Q: The target is Protein yippee-like from Brassica, with this sequence: MGRVFIVDLEGQIYSCKHCNTHLTKEQDIMSKSFQCRYGQAYLFNEVVNISTGNEEDRMLMTGLHTVTDIFCVGCGSNVGWKYVTAHDINQKYKEGKSVLELYKIVGPYDSNDLVCQEISRLEI

The starting minibinder is: QLLKKLIEKEYKKFAKKYPNSKMGFLFDIDGNLEYIRLKGMSKKDAKEFWKDMQKIFKKYPEFKQ

Structure prediction before any mutation:
């Protein structure tokens, strides 16, 4: 059996609010115009250190999508969803991309800035 | 709150029109519709259902977001 596979990111990163596991980079933001039940959400090109739930069909305000919930591998918290299929041609840019709900993550902060890292740890 | 009452009123029609499907309406904290969870609904039926919902949204334009 291999080691548990946790990726450490560098640069301006967003992390899981509950366990500080790295999830994505600010440079991976594709759109800040998403919303979730409890506020703002961002669409990201790539998110790491997550597991996926079962596929689920959702009718969004932009049409039919198939998604999976995504969970932080460090603590199991739901952090957003990943688009599997977007059935409208104008929405296909979302496929393979993930939405993170802002109230469930912390950042962005520089992974190499010891002052920023310390402050972010204290602001739970 | 008005949208929730309207959807509850219309739900019997949806259940009759789509008898093998389940629809879960999820609202944000402000009462705006966030998304509709679909179970057991074909792509064809889902497109038709969206047209049904668009008719409701036209009647209540305050729910466009």
């Amino acid at each position: 059996m291999g080691r548990v596979f946790i990726v450490d990111l560098e640069g301006q990163i967003y992390s899981c609010k509950h366990c500080n596991t790295h999830l994505t980079k600010e440079q991976d933001i594709m759109s800040k115009s998403f919303q979730c039940r409890y506020g703002q959400a961002y669409l990201f090109n790539e998110v790491v250190n997550i597991s996926t739930g079962n596929e689920e069909d959702r009718m969004l305000m932009t049409g039919l999508h198939t998604v999976t919930d995504i969970f932080c591998v460090g603590c199991g918290s739901n952090v957003g969803w990943k688009y599997v299929t977007a059935h409208d041609i104008n929405q296909k840019y979302k496929e393979g991309k993930s939405v993170l709900e802002l109230y469930k993550i912390v950042g962005p902060y520089d992974s190499n800035d010891l002052v920023c890292q310390e402050i972010s740890r204290l602001e739970i | 709150q008005l949208l929730k009452k309207l959807i509850e009123k219309e739900y019997k029609k949806f259940a009759k029109k789509y008898p093998n499907s389940k629809m879960g309406f999820l609202f944000d904290i402000d009462g705006n519709l966030e998304y509709i969870r679909l179970k057991g609904m074909s792509k064809k039926d889902a497109k038709e259902f969206w047209k049904d919902m668009q008719k409701i949204f036209k009647k209540y334009p305050e729910f466009k977001q």

A: All structures and binding effects discussed here are inferred by computation, not observed in experiments.

Q: What does L38A do in the binder?

A: It is predicted to weaken binding, so the starting sequence remains the working design. Leu38, on the binder's second strand, pairs its backbone with target Asp57 and rests against Asp57 and Met59. Alanine probably leaves that space underfilled, though the variant cannot be placed reliably.

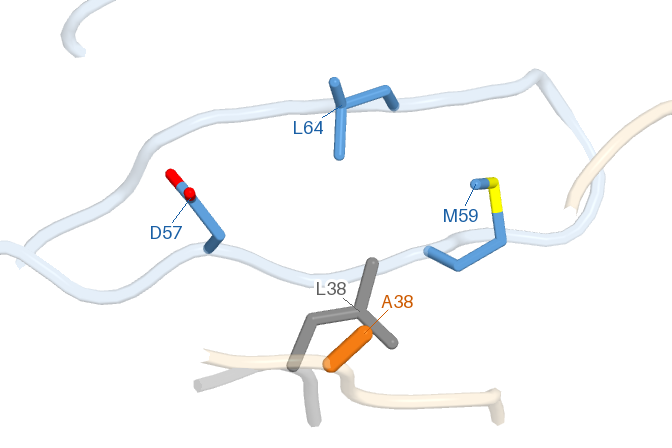
L38A overlaid on the earlier pose near target Asp57, Met59 and Leu64, with the old side chain gray, the new one orange and target residues blue. The close-ups each come from a single predicted structure, whose polar contacts are dashed; the text follows the consensus of the predictions, so the two can differ.

Q: What about I29M/L33G/E34V?

A: Predicted affinity falls, and these mutations are dropped. The binder's loop residue Ile29 shares a backbone hydrogen bond with target Arg37, Leu33 grazes target Met61, and Glu34 lies against target Cys36 and Arg37. The new arrangement is uncertain, and no single mutation can be blamed.

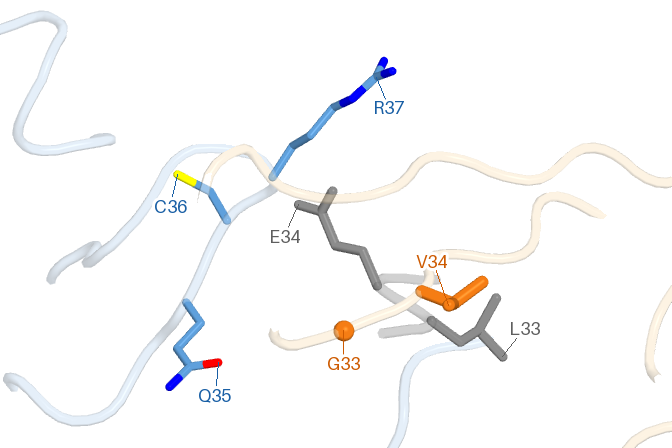
E34V and L33G overlaid on the earlier pose beside target Gln35, Cys36 and Arg37.

Q: And E34L?

A: This is predicted to strengthen binding and becomes the working design. The strand position gives up its hydrogen bond to the backbone of target Arg37, but leucine still touches Cys36 and Arg37 and also reaches Gln35. Nonpolar coverage seems to suit this patch better than a carboxylate.

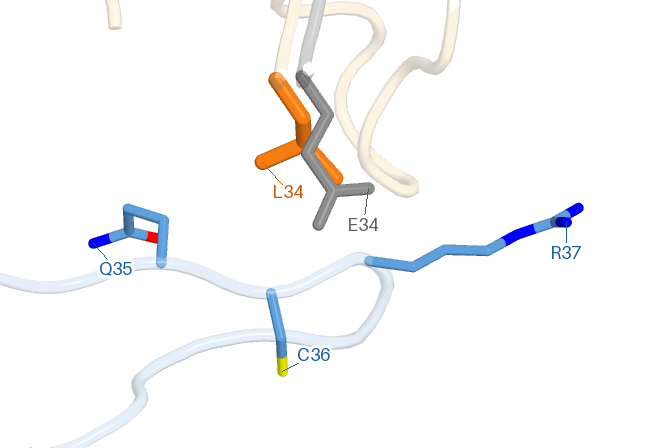
E34L beside target Gln35, Cys36 and Arg37.

Q: How does Q65N fare?

A: Predicted affinity is about the same, so it is not adopted. The binder's terminal glutamine has no lasting target contact, and the shorter asparagine only brushes target Gln35, Met61 and Thr62.

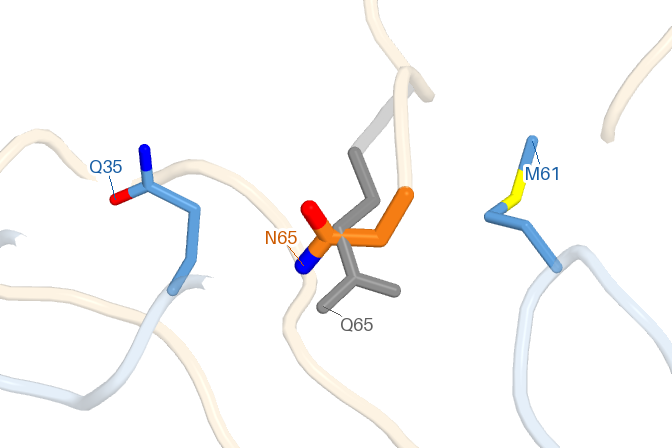
Q65N near target Gln35 and Met61.

Q: What happens with W50Y?

A: It is predicted to be tolerated, without gain, and Trp50 stays. From the binder's second helix, tryptophan covers target Met59, Met61, Thr62 and Gly63. Tyrosine trades the Met61 packing for a hydrogen bond to that residue's backbone. Meanwhile, binder Tyr35 gains a hydrogen bond to target Arg58 and binder Ile36 loses its packing against Met59, so the changes may balance.

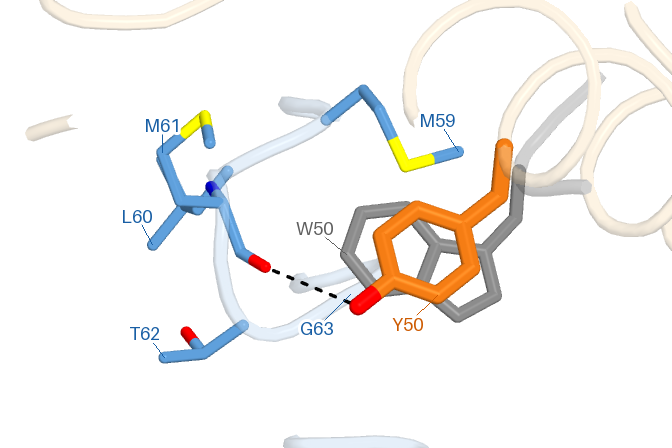
W50Y beside the target stretch from Met59 to Gly63.

Q: What about L34F?

A: Predicted affinity hardly moves, and leucine stays. Phenylalanine meets the same target residues, Gln35, Cys36 and Arg37, suggesting that either hydrophobic side chain covers them adequately.

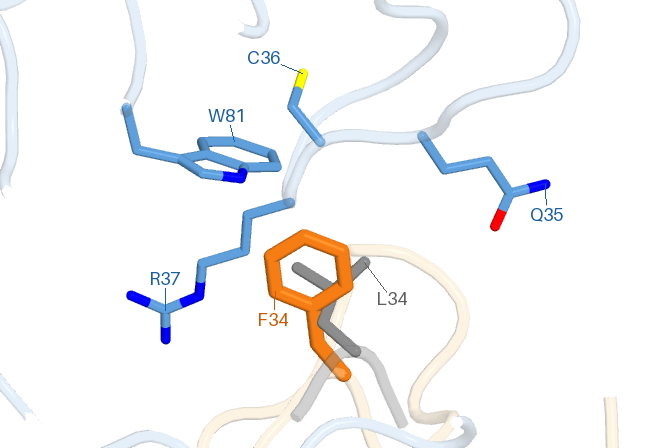
L34F with target Gln35, Cys36, Arg37 and Trp81.

Q: And I29W/Y35L/L38H?

A: The combination is predicted to destabilize the complex severely and is discarded. In the working design, Ile29 meets target Arg37 and Tyr38, Tyr35 lies against target Arg58 and Leu60, and Leu38 against target Asp57 and Met59. Added loop bulk, a lost aromatic ring or a more polar neighbor for Met59 could each contribute, but no dependable structure emerges.

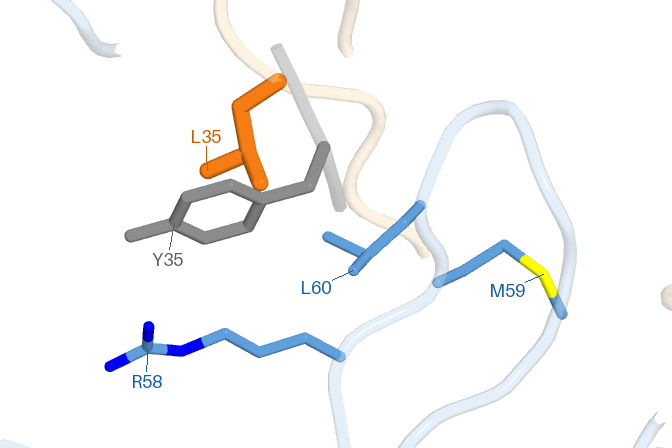
Y35L beside target Arg58, Met59 and Leu60.

Q: What does K43L do?

A: Predicted affinity decreases, so Lys43 stays. Both side chains touch target His87 from the binder's second helix, so the contacts do not explain the loss.

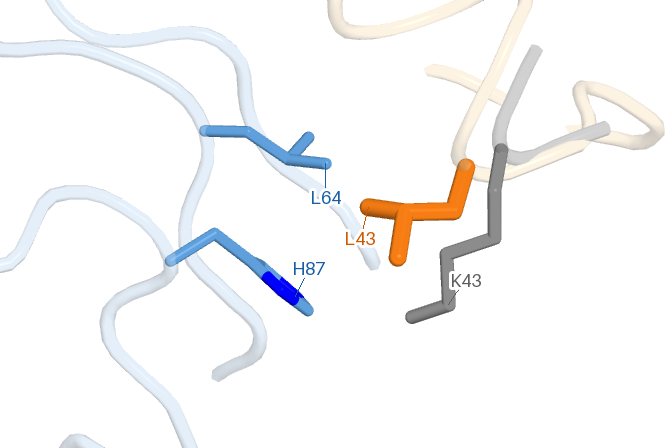
K43L near target Leu64 and His87.

Q: How about D28W?

A: It is predicted to be highly damaging and is left out. The binder's loop residue Asp28 sits against target Arg37, where a small, negative side chain plausibly complements the positive charge. Tryptophan removes the acid and adds bulk, and the variant's position on the target is unresolved.

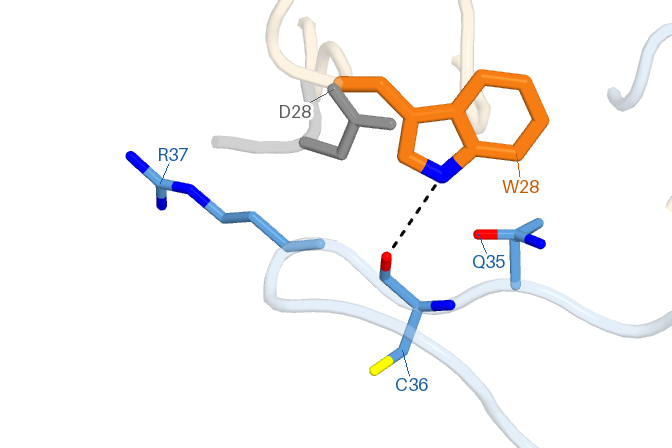
D28W near target Gln35, Cys36 and Arg37.

Q: And I36D?

A: Predicted affinity falls sharply, so Ile36 stays. This strand residue pairs its backbone with target Met59 and packs against it. Aspartate favors strands poorly and would put a charge beside a nonpolar side chain. That is a likely explanation, though no reliable bound model supports it.

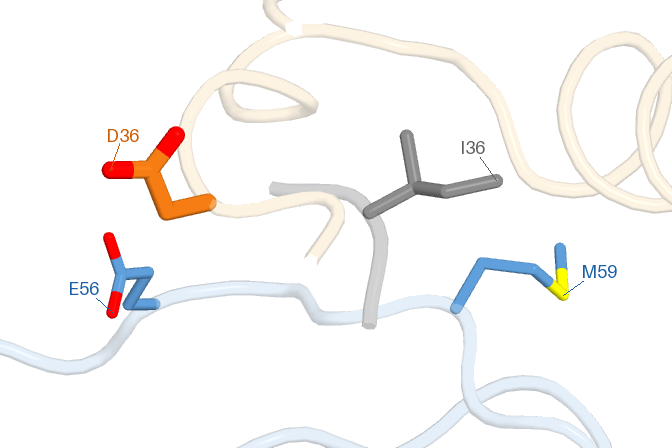
I36D overlaid on the earlier pose near target Glu56 and Met59.

Q: What comes of I29L/Y35W/W50S?

A: Predicted affinity is essentially unchanged, and the working design stands. Leu29 preserves isoleucine's contacts, while Trp35 keeps target Arg58 and Leu60 and adds Trp81. Ser50 gives up packing against target Met61 through Gly63, but retains Met59 and hydrogen-bonds to the Leu64 backbone. Binder Met53 and Phe57 meet Met59 as Leu38 loses it. Gains may be masking losses here.

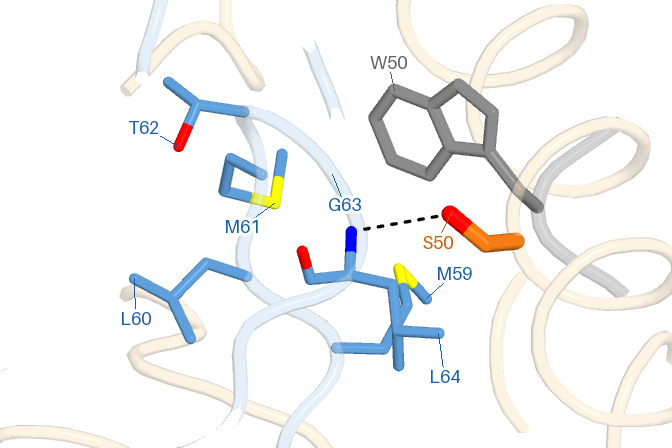
W50S beside the target stretch from Met59 to Leu64.

Q: What about A46K/F49L/Q65N?

A: Together they are predicted to stabilize the complex, giving a new working design. On the second helix, Lys46 keeps alanine's contact with target Leu64 and adds a salt bridge to target Asp57. Leu49 settles against target Met59, which phenylalanine only skimmed. Binder Met53 joins it, while Ile36 loses its Met59 packing and Ile29 its contact with target Tyr38. Asn65 makes no lasting contact and was neutral alone, so the helix mutations probably matter most, though their shares are unknown.

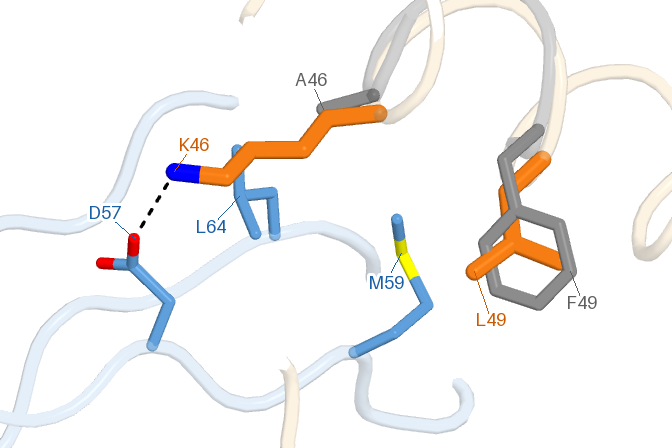
A46K and F49L with target Asp57, Met59 and Leu64.

Q: How does K64D fare?

A: Predicted affinity rises, and the mutation is carried forward. Lys64, in the binder's tail, has no stable partner on the target. Aspartate hydrogen-bonds to target Ser31, pairs its backbone with Ser33, lies against Ser33 and Phe34, and bonds through its backbone to Lys94. Binder Asp28 and Phe63 also engage target Gln35, and Ile29 regains Tyr38. A short hydrogen-bond acceptor apparently helps the tail dock on this polar loop.

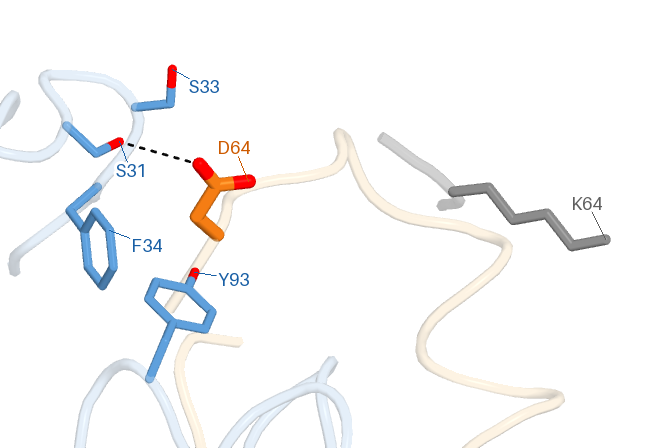
K64D near target Ser31, Ser33, Phe34 and Tyr93, with the old binder overlaid on the new pose.

Q: And I29V/F63L/N65D?

A: These are predicted to weaken binding and are not kept. Val29 retains isoleucine's contacts, but Leu63 loses target Gln35 and only grazes Met61. Asn65 had come to engage target Phe34, Gln35, Thr62 and Lys94, whereas Asp65 holds none steadily. Binder Asp64 loses its bonds to Ser31 and Ser33, and Asp28 its bond to Gln35. A loosened tail probably outweighs the contacts that binder Leu38 and Lys46 gain with target Asp57.

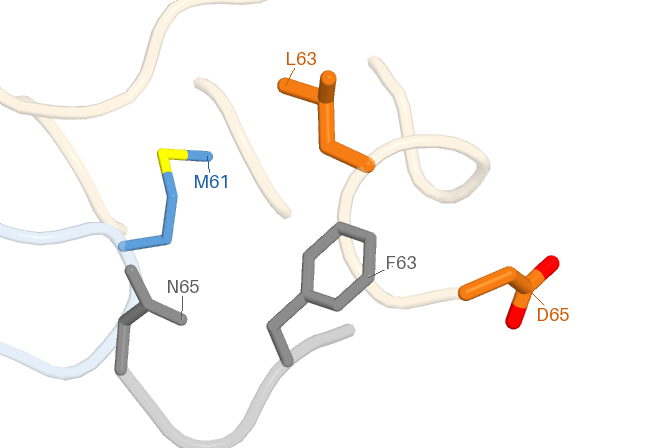
N65D and F63L near target Met61, with the old binder overlaid on the new pose.

Q: What does D28E/I36M/D64N do?

A: Predicted affinity decreases steeply, and the working design stands. The mutations lengthen the acid beside target Gln35 and Arg37, replace the branched strand residue paired with target Met59, and neutralize the tail residue at target Ser31 and Ser33. Without a trustworthy structure, their effects cannot be separated.

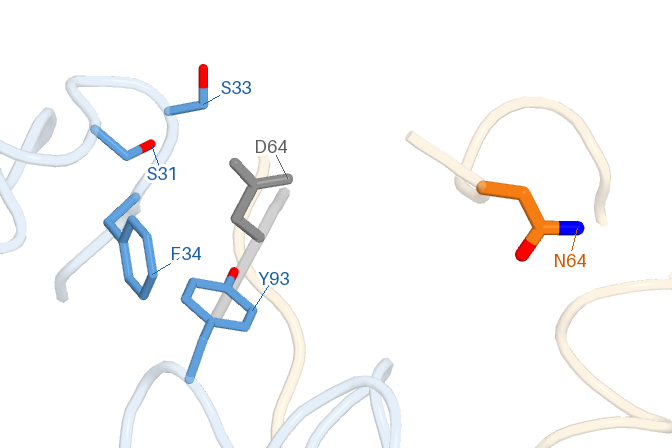
D64N overlaid on the earlier pose near target Ser31, Ser33, Phe34 and Tyr93.

Q: And F63N?

A: It is predicted to be advantageous and joins the working design. Asparagine keeps phenylalanine's contacts with target Gln35 and Met61. Binder Asn65 leaves target Phe34, packs against Gln35 and Leu60, and pairs its backbone with Thr62, although the Asp28 bond to Gln35 and the Asp64 bond to Ser31 disappear. The smaller, polar residue may let the tail settle more favorably.

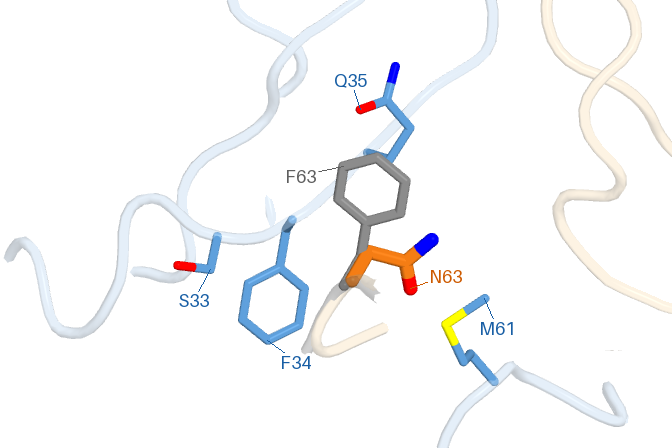
F63N with target Ser33, Phe34, Gln35 and Met61.

Q: Which design is best overall?

A: The one carrying E34L/A46K/F49L/F63N/K64D/Q65N, with a confidently modelled interface and far higher predicted affinity than the start. Its sequence is: QLLKKLIEKEYKKFAKKYPNSKMGFLFDIDGNLLYIRLKGMSKKDKKELWKDMQKIFKKYPENDN

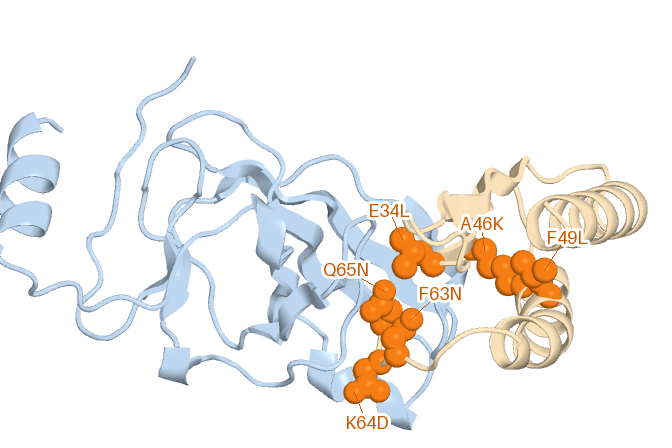
The final complex, with the target pale blue, the binder pale orange and side chains that differ from the start as orange spheres.

Q: What does this target want from a binder?

A: The predictions favor a strand paired with target Asp57 and Met59, with hydrophobic binder residues at 36 and 38, an aromatic at 35, and binder Arg37 bridging to target Glu56. Around target Gln35 through Arg37, they favor Asp28, a backbone bond from position 29, and leucine or phenylalanine at 34.

On the helix, they favor Lys43, Lys46 facing target Asp57, and nonpolar side chains at 49, 53 and 57 against target Met59 through Met61, with tryptophan or tyrosine at 50. In the tail, they favor the short, polar Asn63, Asp64 and Asn65.

They disfavor tryptophan at 28, an acid at 36, alanine at 38, leucine at 43, and combinations that loosen the tail.